# Nanobody recognition of a SnoaL-like domain

The target was a SnoaL-like domain-containing protein.

Target sequence: MSNNLDIIRSLYKAFAIGDIPAVLAVFSPDMHWTEAEGGPYGGVFIGPDAVLENVFMKLCGEWNGFAAVPREFVADGSTVVALGEYSGSYKATGKSFKAPFAHVWKFEDGKVVSFHQYTDTVVHQRPLQA

The site was a largely helical surface, where the nonpolar I20, P21, L24, L52 and M57 lay among the acidic D19, D49 and E53, with the loop residues G18 and P29 nearby.

Starting nanobody: QVQLVESGGGLVQPRGSLRLSCAASGFVSKILLISWYRQAPGKEREMVSTIYIKGDVINYSDSVKGRFTISRDNAKNTVYLHMNSLKPEDTAVYYCNAYVKRRSPWGQGTQVTVSS

Backbone model:
């Protein structure tokens, strides 16, 4: 229980400093990563390689200063929910956003087996429009 | 399998420069990320810089930002860490790491010593 929370706290710290290998290392090989439908990267991606190429590298390549900053965690059993705020500027337009998020992380044997993003997809999409 | 060999470490004076190399061999077409980490005596290993092999630098740690540059030469399957304005606190063993389709092999490390 508290071990899963510690893993997730460390994951957000690693993401914040761009230590992407450390983030990917906690994922199960067949984990399901769900980006909110209607967001810029909406879909389900299976496994850490798909998450890297379809989410993390797109965030790095398309946004300046993209951040996912948690402020609160709720942990119960094999589930950790992180509540926080996204921010960033879309490179192509120079437009910025801030949007709240809830991330639902599920664990098996100390590894992440699923992630589900809940966020304001309209707000996240808005900077993409010229 | 991917093998990584670091080179270019050595003794250098403060404000000096070094270029480290991380040469990759084996199944190099499967490499997605190359990272530099360092570990000073008595400290935990820390990330220095990460590059996405298709060209984008992901990040530099705050302690090296503006002084270090990561680059790649895809023809040689080699990633470089250009270290400028070196300080005594940069003294560490520098390791490269590759993310290879779920695996993260490490090199053996190269020592960088910055003496006053």
């Amino acid at each position: 229980m508290s071990n899963n929370l510690d893993i997730i706290r460390s994951l957000y710290k690693a993401f914040a400093i761009g230590d992407i290998p450390a983030v990917l290392a906690v994922f199960s090989p067949d984990m399901h990563w769900t980006e909110a439908e209607g967001g810029p990267y909406g879909g389900v991606f299976i496994g850490p390689d798909a998450v890297l190429e379809n989410v993390f590298m797109k965030l790095c390549g398309e946004w300046n200063g993209f951040a996912a900053v948690p402020r609160e965690f709720v942990a119960d059993g094999s589930t950790v929910v992180a509540l926080g705020e996204y921010s960033g500027s879309y490179k192509a337009t120079g437009k910025s956003f801030k949007a709240p998020f809830a991330h639902v992380w599920k664990f098996e044997d100390g590894k992440v087996v699923s992630f589900h993003q809940y966020t304001d997809t309209v707000v996240h999409q808005r900077p993409l429009q010229a | 399998q991917v093998q990584l060999v670091e080179s270019g470490g050595g003794l250098v004076q403060p404000r000096g420069s070094l270029r480290l190399s991380c040469a990759a061999s084996g199944f190099v077409s499967k490499i997605l990320l190359i990272s530099w980490y360092r570990q000073a005596p008595g400290k935990e290993r820390e990330m220095v810089s990460t590059i996405y092999i298709k060209g984008d630098v992901i990040n530099y740690s705050d302690s090296v930002k503006g002084r270090f540059t990561i680059s790649r030469d895809n023809a040689k399957n080699t990633v470089y860490l250009h270290m400028n304005s070196l300080k005594p606190e940069d003294t560490a063993v520098y390791y490269c790491n590759a993310y290879v389709k779920r695996r993260s092999p490490w090199g053996q490390g190269t020592q960088v010593t910055v003496s006053s």

Both chains are numbered sequentially, with no antibody numbering scheme. All structures and binding outcomes were computed, and none was tested by experiment.

Initially, the binder's CDR1 leucines L32 and L33 met target L52, while framework residues Y37 and M47 engaged target D19. CDR2 residue Y52 rested on target M57, and CDR3 residue Y99 lay against target L24 and hydrogen-bonded to D49. Each design was made from and compared with the parent, the best design up to that point.

## Y52K+Y99R

In the presence of Y52K+Y99R, predicted binding appeared greatly diminished. No reliable complex emerged, so the new side chains had no contacts to interpret. Losing the aromatic contacts with target M57 and L24 together may have been too costly in this parent.

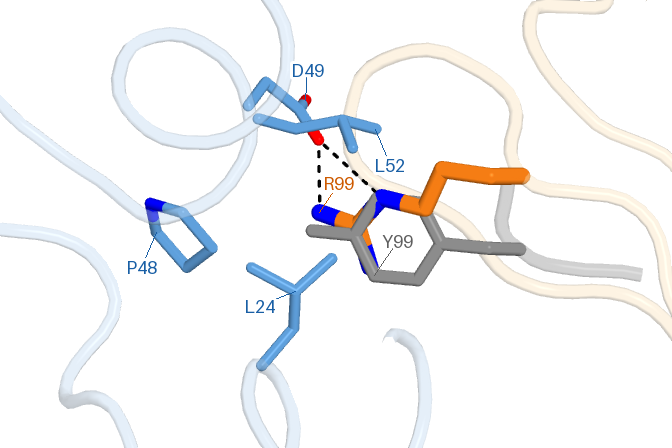
Y99R beside target L24, P48, D49 and L52, with the old side chain gray, the new one orange and target residues blue. Here and below, any dashes link polar atoms that lie close in one sampled model; the discussion ignores those that don't recur across predictions.

## Y52L+D56N

With Y52L+D56N, the modelled association seemed to deteriorate. The new leucine still met target M57, and binder position 56 made no lasting contact in either form. The contacts left the decline unexplained.

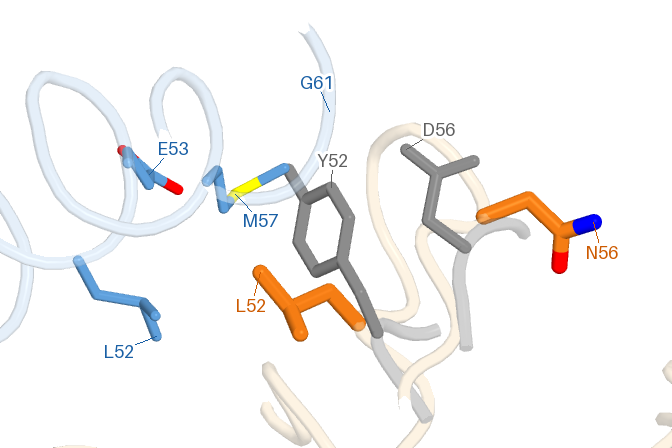
Y52L+D56N with target L52, E53, M57 and G61.

## L32S+I53F+I58T+K101G

What L32S+I53F+I58T+K101G produced was essentially unaltered predicted binding, and the parent was retained. The smaller residues at 32 and 101 gave up most of their contact with target D49 and L52. Binder F53 stayed clear, T58 grazed target C60, K54 reached target M57, and N59 left target G18. Either the lost contacts mattered little or the gains offset them.

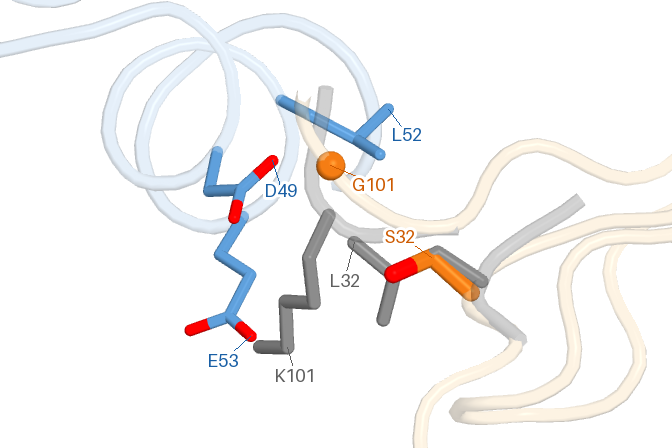
L32S and K101G near target D49, L52 and E53.

## L33M+S35T+Y52V+R102K

Carrying L33M+S35T+Y52V+R102K, the binder was impaired in computed binding. Its M33, T35 and V52 kept their predecessors' partners. Position 102 exchanged contact with target P29 for a backbone hydrogen bond to D49, and binder N59 left target G18. The new bond evidently did not compensate for the other changes.

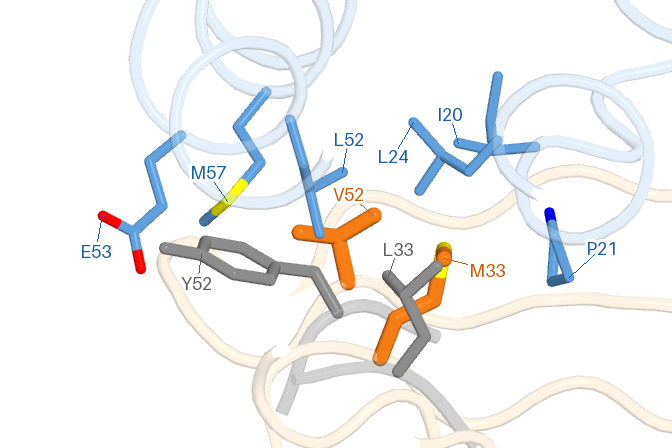
L33M and Y52V among target I20, P21, L24, L52, E53 and M57.

## L33Y+Y52K

When L33Y+Y52K was tried, binding dropped sharply in the model, and the binder could not be placed with confidence. Its L33 had fitted against target I20, P21 and L52, where a bulky tyrosine might have clashed, although the lysine could also have contributed.

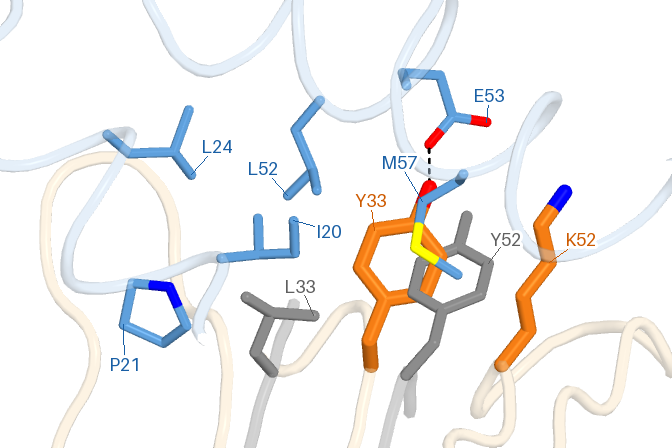
L33Y+Y52K with target I20, P21, L24, L52, E53 and M57.

## L33I+Y99V

In the presence of L33I+Y99V, predicted binding appeared diminished. Isoleucine kept target I20 and L52 but missed P21. Valine picked up P21, yet lacked the tyrosine's reach to L24 and its hydroxyl for D49, a plausible cost.

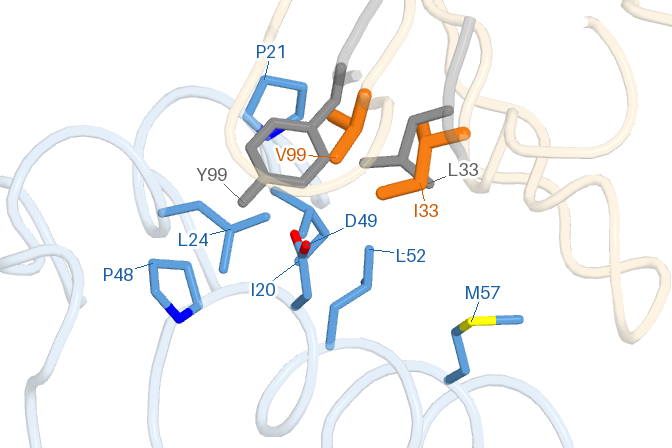
L33I+Y99V facing target I20, P21, L24, D49 and L52.

## I58L+Y99D

With I58L+Y99D, the computed association seemed to worsen. The leucine only brushed target C60. The aspartate replaced a hydrogen-bond donor with a negative charge beside target D49, making repulsion a likely factor.

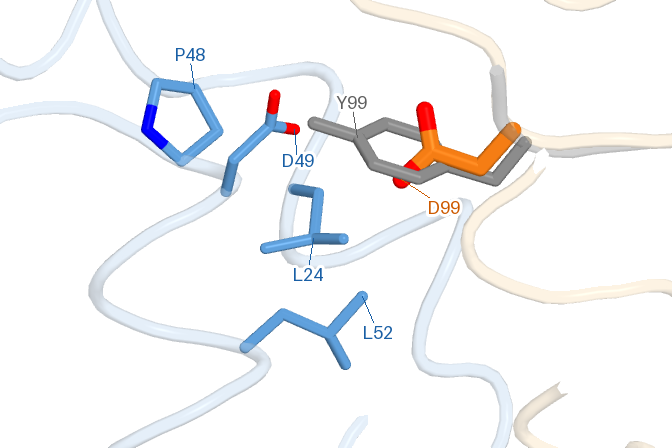
Y99D beside target L24, P48, D49 and L52.

## L33I+R102I

The pair L33I+R102I produced weaker predicted binding. Binder I33 retained all the leucine's partners this time, but I102 left target P29 and scarcely reached P48, while binder N59 lost target G18. Poorer coverage of these loop residues may have mattered.

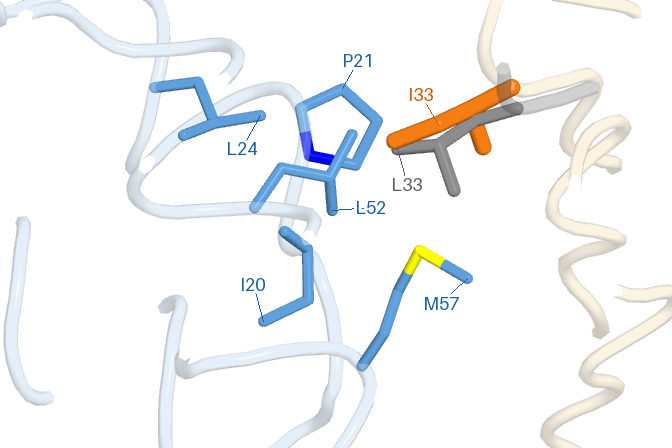
L33I against target I20, P21, L24, L52 and M57.

## L32S+R102Q

Carrying L32S+R102Q, the binder was about unchanged in modelled binding, and the parent stayed. Glutamine preserved the contact with target P29, suggesting that it needed no positive charge. Serine again gave up target D49 and most of L52 without an evident penalty.

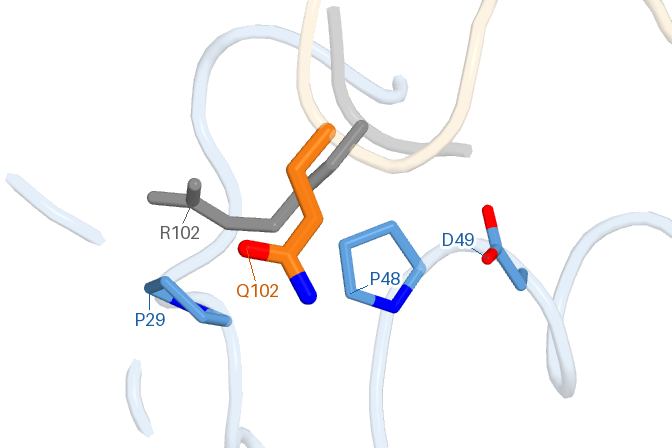
R102Q near target P29, P48 and D49.

## L32K+Y99G

When L32K+Y99G was tried, predicted binding fell. The lysine kept the leucine's contacts and added a salt bridge to target E53. Glycine, however, abandoned target L24 and D49, and binder R102 lost target P29. Those losses probably outweighed the new charge pair.

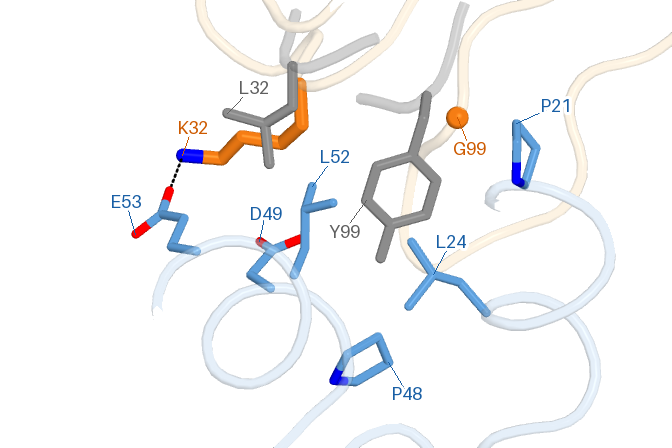
L32K+Y99G with target P21, L24, D49, L52 and E53.

## S35T+T50P+Y52E+Y99V

In the presence of S35T+T50P+Y52E+Y99V, computed binding appeared severely diminished, with no dependable bound arrangement. Proline could have distorted the binder's strand, glutamate brought negative charge toward an acidic surface, and both tyrosine contacts were removed. The causes could not be separated.

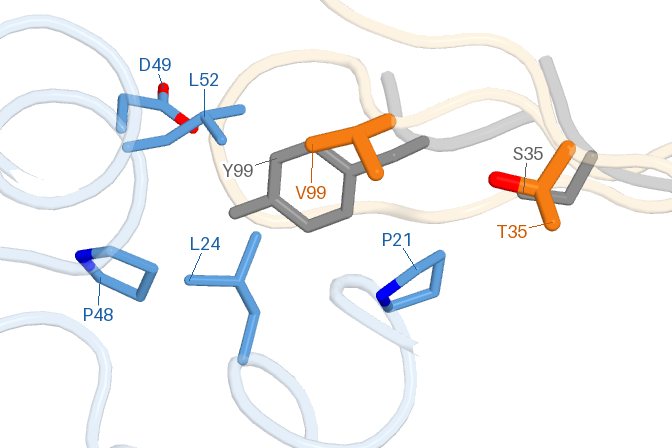
S35T and Y99V near target P21, L24, P48, D49 and L52.

## I58V+R102Q

With I58V+R102Q, the predicted association seemed to improve, and this design became the parent. Binder Q102 spanned target P29 and P48. V58 itself only skimmed target C60, but binder Y52 gained C60 and V57 gained target G61, while N59 lost G18. Since R102Q had been neutral alongside L32S, the smaller valine may have helped CDR2 settle, though it was never tested alone.

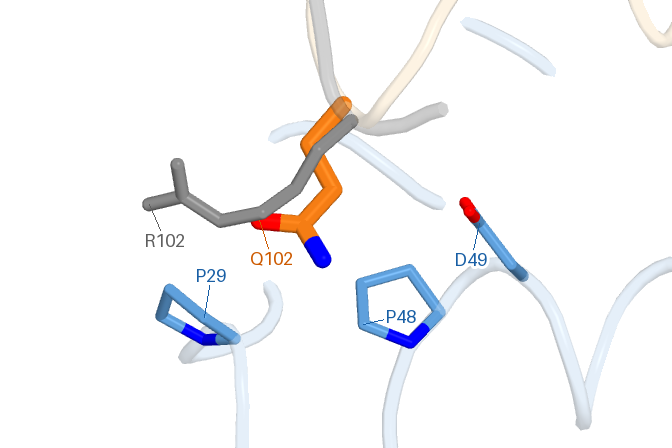
R102Q beside target P29, P48 and D49.

## L32I+V57L

The pair L32I+V57L produced much weaker modelled binding. Binder L57 kept the valine's contacts with target M57, C60 and G61, but I32 loosened from target D49 and L52. Binder L33 also lost target I20, and Y52 lost C60. Because serine had been tolerated at 32, crowding or altered seating seemed likelier than simple loss of contact there.

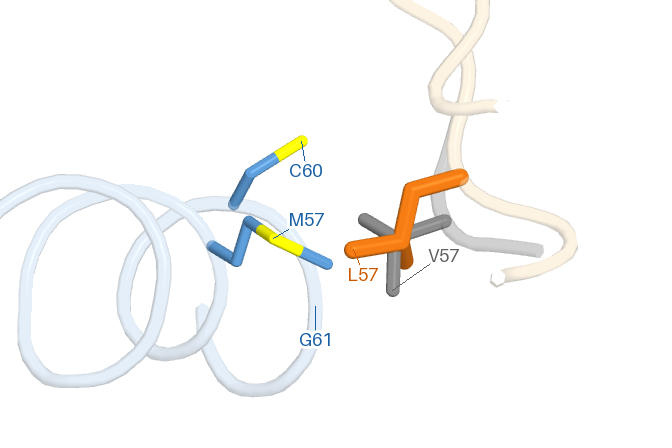
V57L against target M57, C60 and G61.

## K30S+Y52K+Y99R+K101G

Carrying K30S+Y52K+Y99R+K101G, the binder was improved in predicted binding and became the parent. It also shifted on the target. Binder K52 lay along target L52 and M57 and formed a salt bridge with E53, while R99 moved to target P48. Neither S30 nor G101 made steady contact.

Binder V58 now met target L52 and M57, and T50 met P21, whereas L33 released I20 and P21 and L32 lost its hold on D49. Y52K+Y99R had fared very poorly in the starting design, so its value apparently depended on the accompanying substitutions and the new orientation.

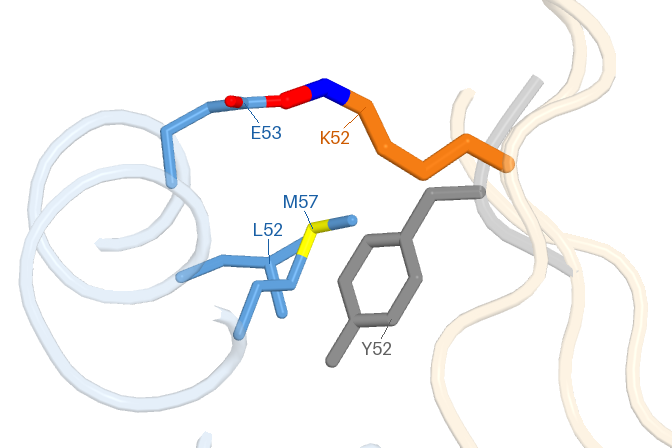
Y52K with target L52, E53 and M57, the old binder superimposed on the new pose.

## L32S+I53M

When L32S+I53M was tried, binding rose in the model, and both substitutions were carried forward. Neither new side chain touched the target steadily, so their contacts did not explain the gain. Binder R99 left target P48 and in this design formed a salt bridge with D49, while K52 rested on target M57 without its bridge to E53.

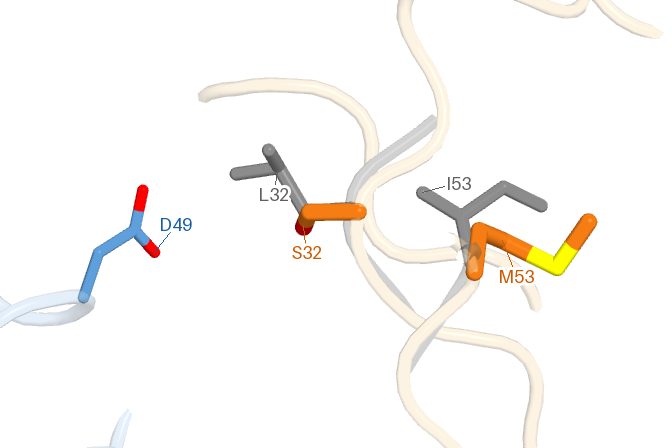
L32S+I53M shown with target D49.

## L33I+K52D+V57M+R99Y

In the presence of L33I+K52D+V57M+R99Y, predicted binding appeared greatly diminished. The binder shifted again: I33 reached target I20 and P21, the new methionine met target I20, L52 and C60, and Y99 returned to target L24. However, binder V58 lost its hydrophobic contacts and the salt bridge to D49 disappeared. Binder D52 still touched target M57 but brought negative charge near E53. The displaced valine and poorer charge matching probably outweighed the added contacts.

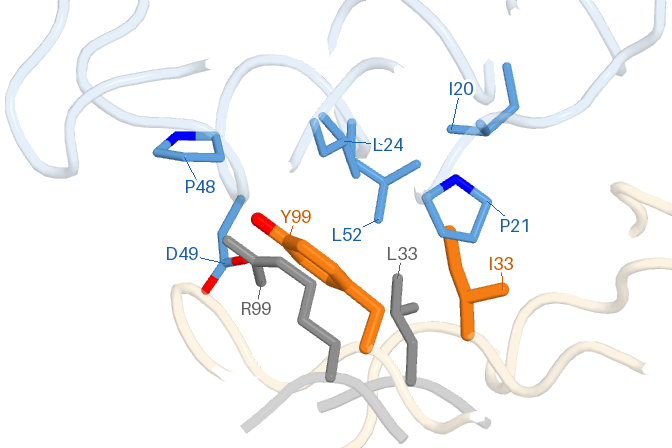
L33I and R99Y facing target I20, P21, L24, P48, D49 and L52.

## S35R+N59R

With S35R+N59R, the computed association seemed to deteriorate steeply, and no credible complex was obtained. Binder S35 had sat just beside target P21, while N59 had hydrogen-bonded to the backbone of target G18 and leaned on C60. Arginine may have been too large at either position, despite the acidic surroundings.

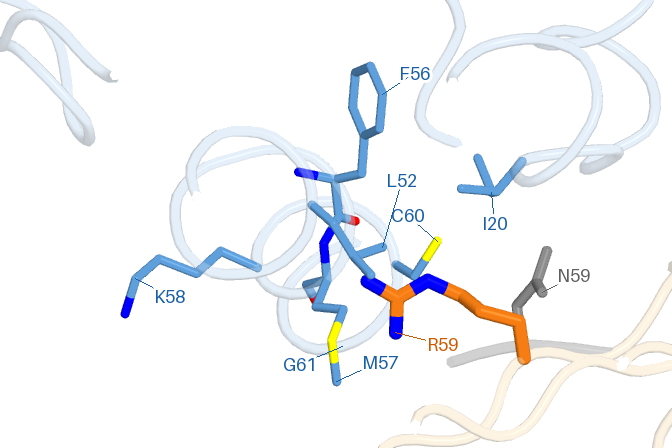
N59R near target I20, L52, M57 and C60, the variant superimposed on the parent's pose.

## What the target favored

The best design carried K30S+L32S+Y52K+I53M+I58V+Y99R+K101G+R102Q. Its interface was confidently modelled, and its predicted binding far exceeded that of the start.

Final nanobody: QVQLVESGGGLVQPRGSLRLSCAASGFVSSISLISWYRQAPGKEREMVSTIKMKGDVVNYSDSVKGRFTISRDNAKNTVYLHMNSLKPEDTAVYYCNARVGQRSPWGQGTQVTVSS

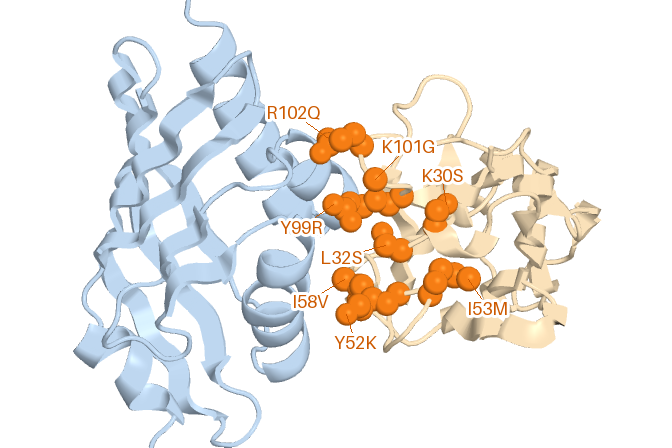
The final complex, with the target pale blue, the binder pale orange and side chains differing from the start as orange spheres.

The predictions favored compact hydrophobic contact at the center: binder V58 against target I20, L52 and M57, supported by L33 on target L52 and T50 on P21. Binder Y37, M47 and N59, which engaged target G18 and D19, supplied hydrogen bonds and close packing beside it, and the neutral Q102 sufficed to cover target P29.

At binder positions 52 and 99, the models favored long side chains with polar tips, able to lie along target M57 and bond to target D49, respectively. Tyrosines served in the original orientation, and lysine and arginine in the shifted one. Positions 32 and 101 could be small.

The predictions disfavored designs with acidic or shortened residues at 52 or 99, replacements for L33, proline at 50, or added bulk at 35, 57 or 59. All these substitutions were tested in combination, so the preferences belong to whole designs more securely than to any single residue.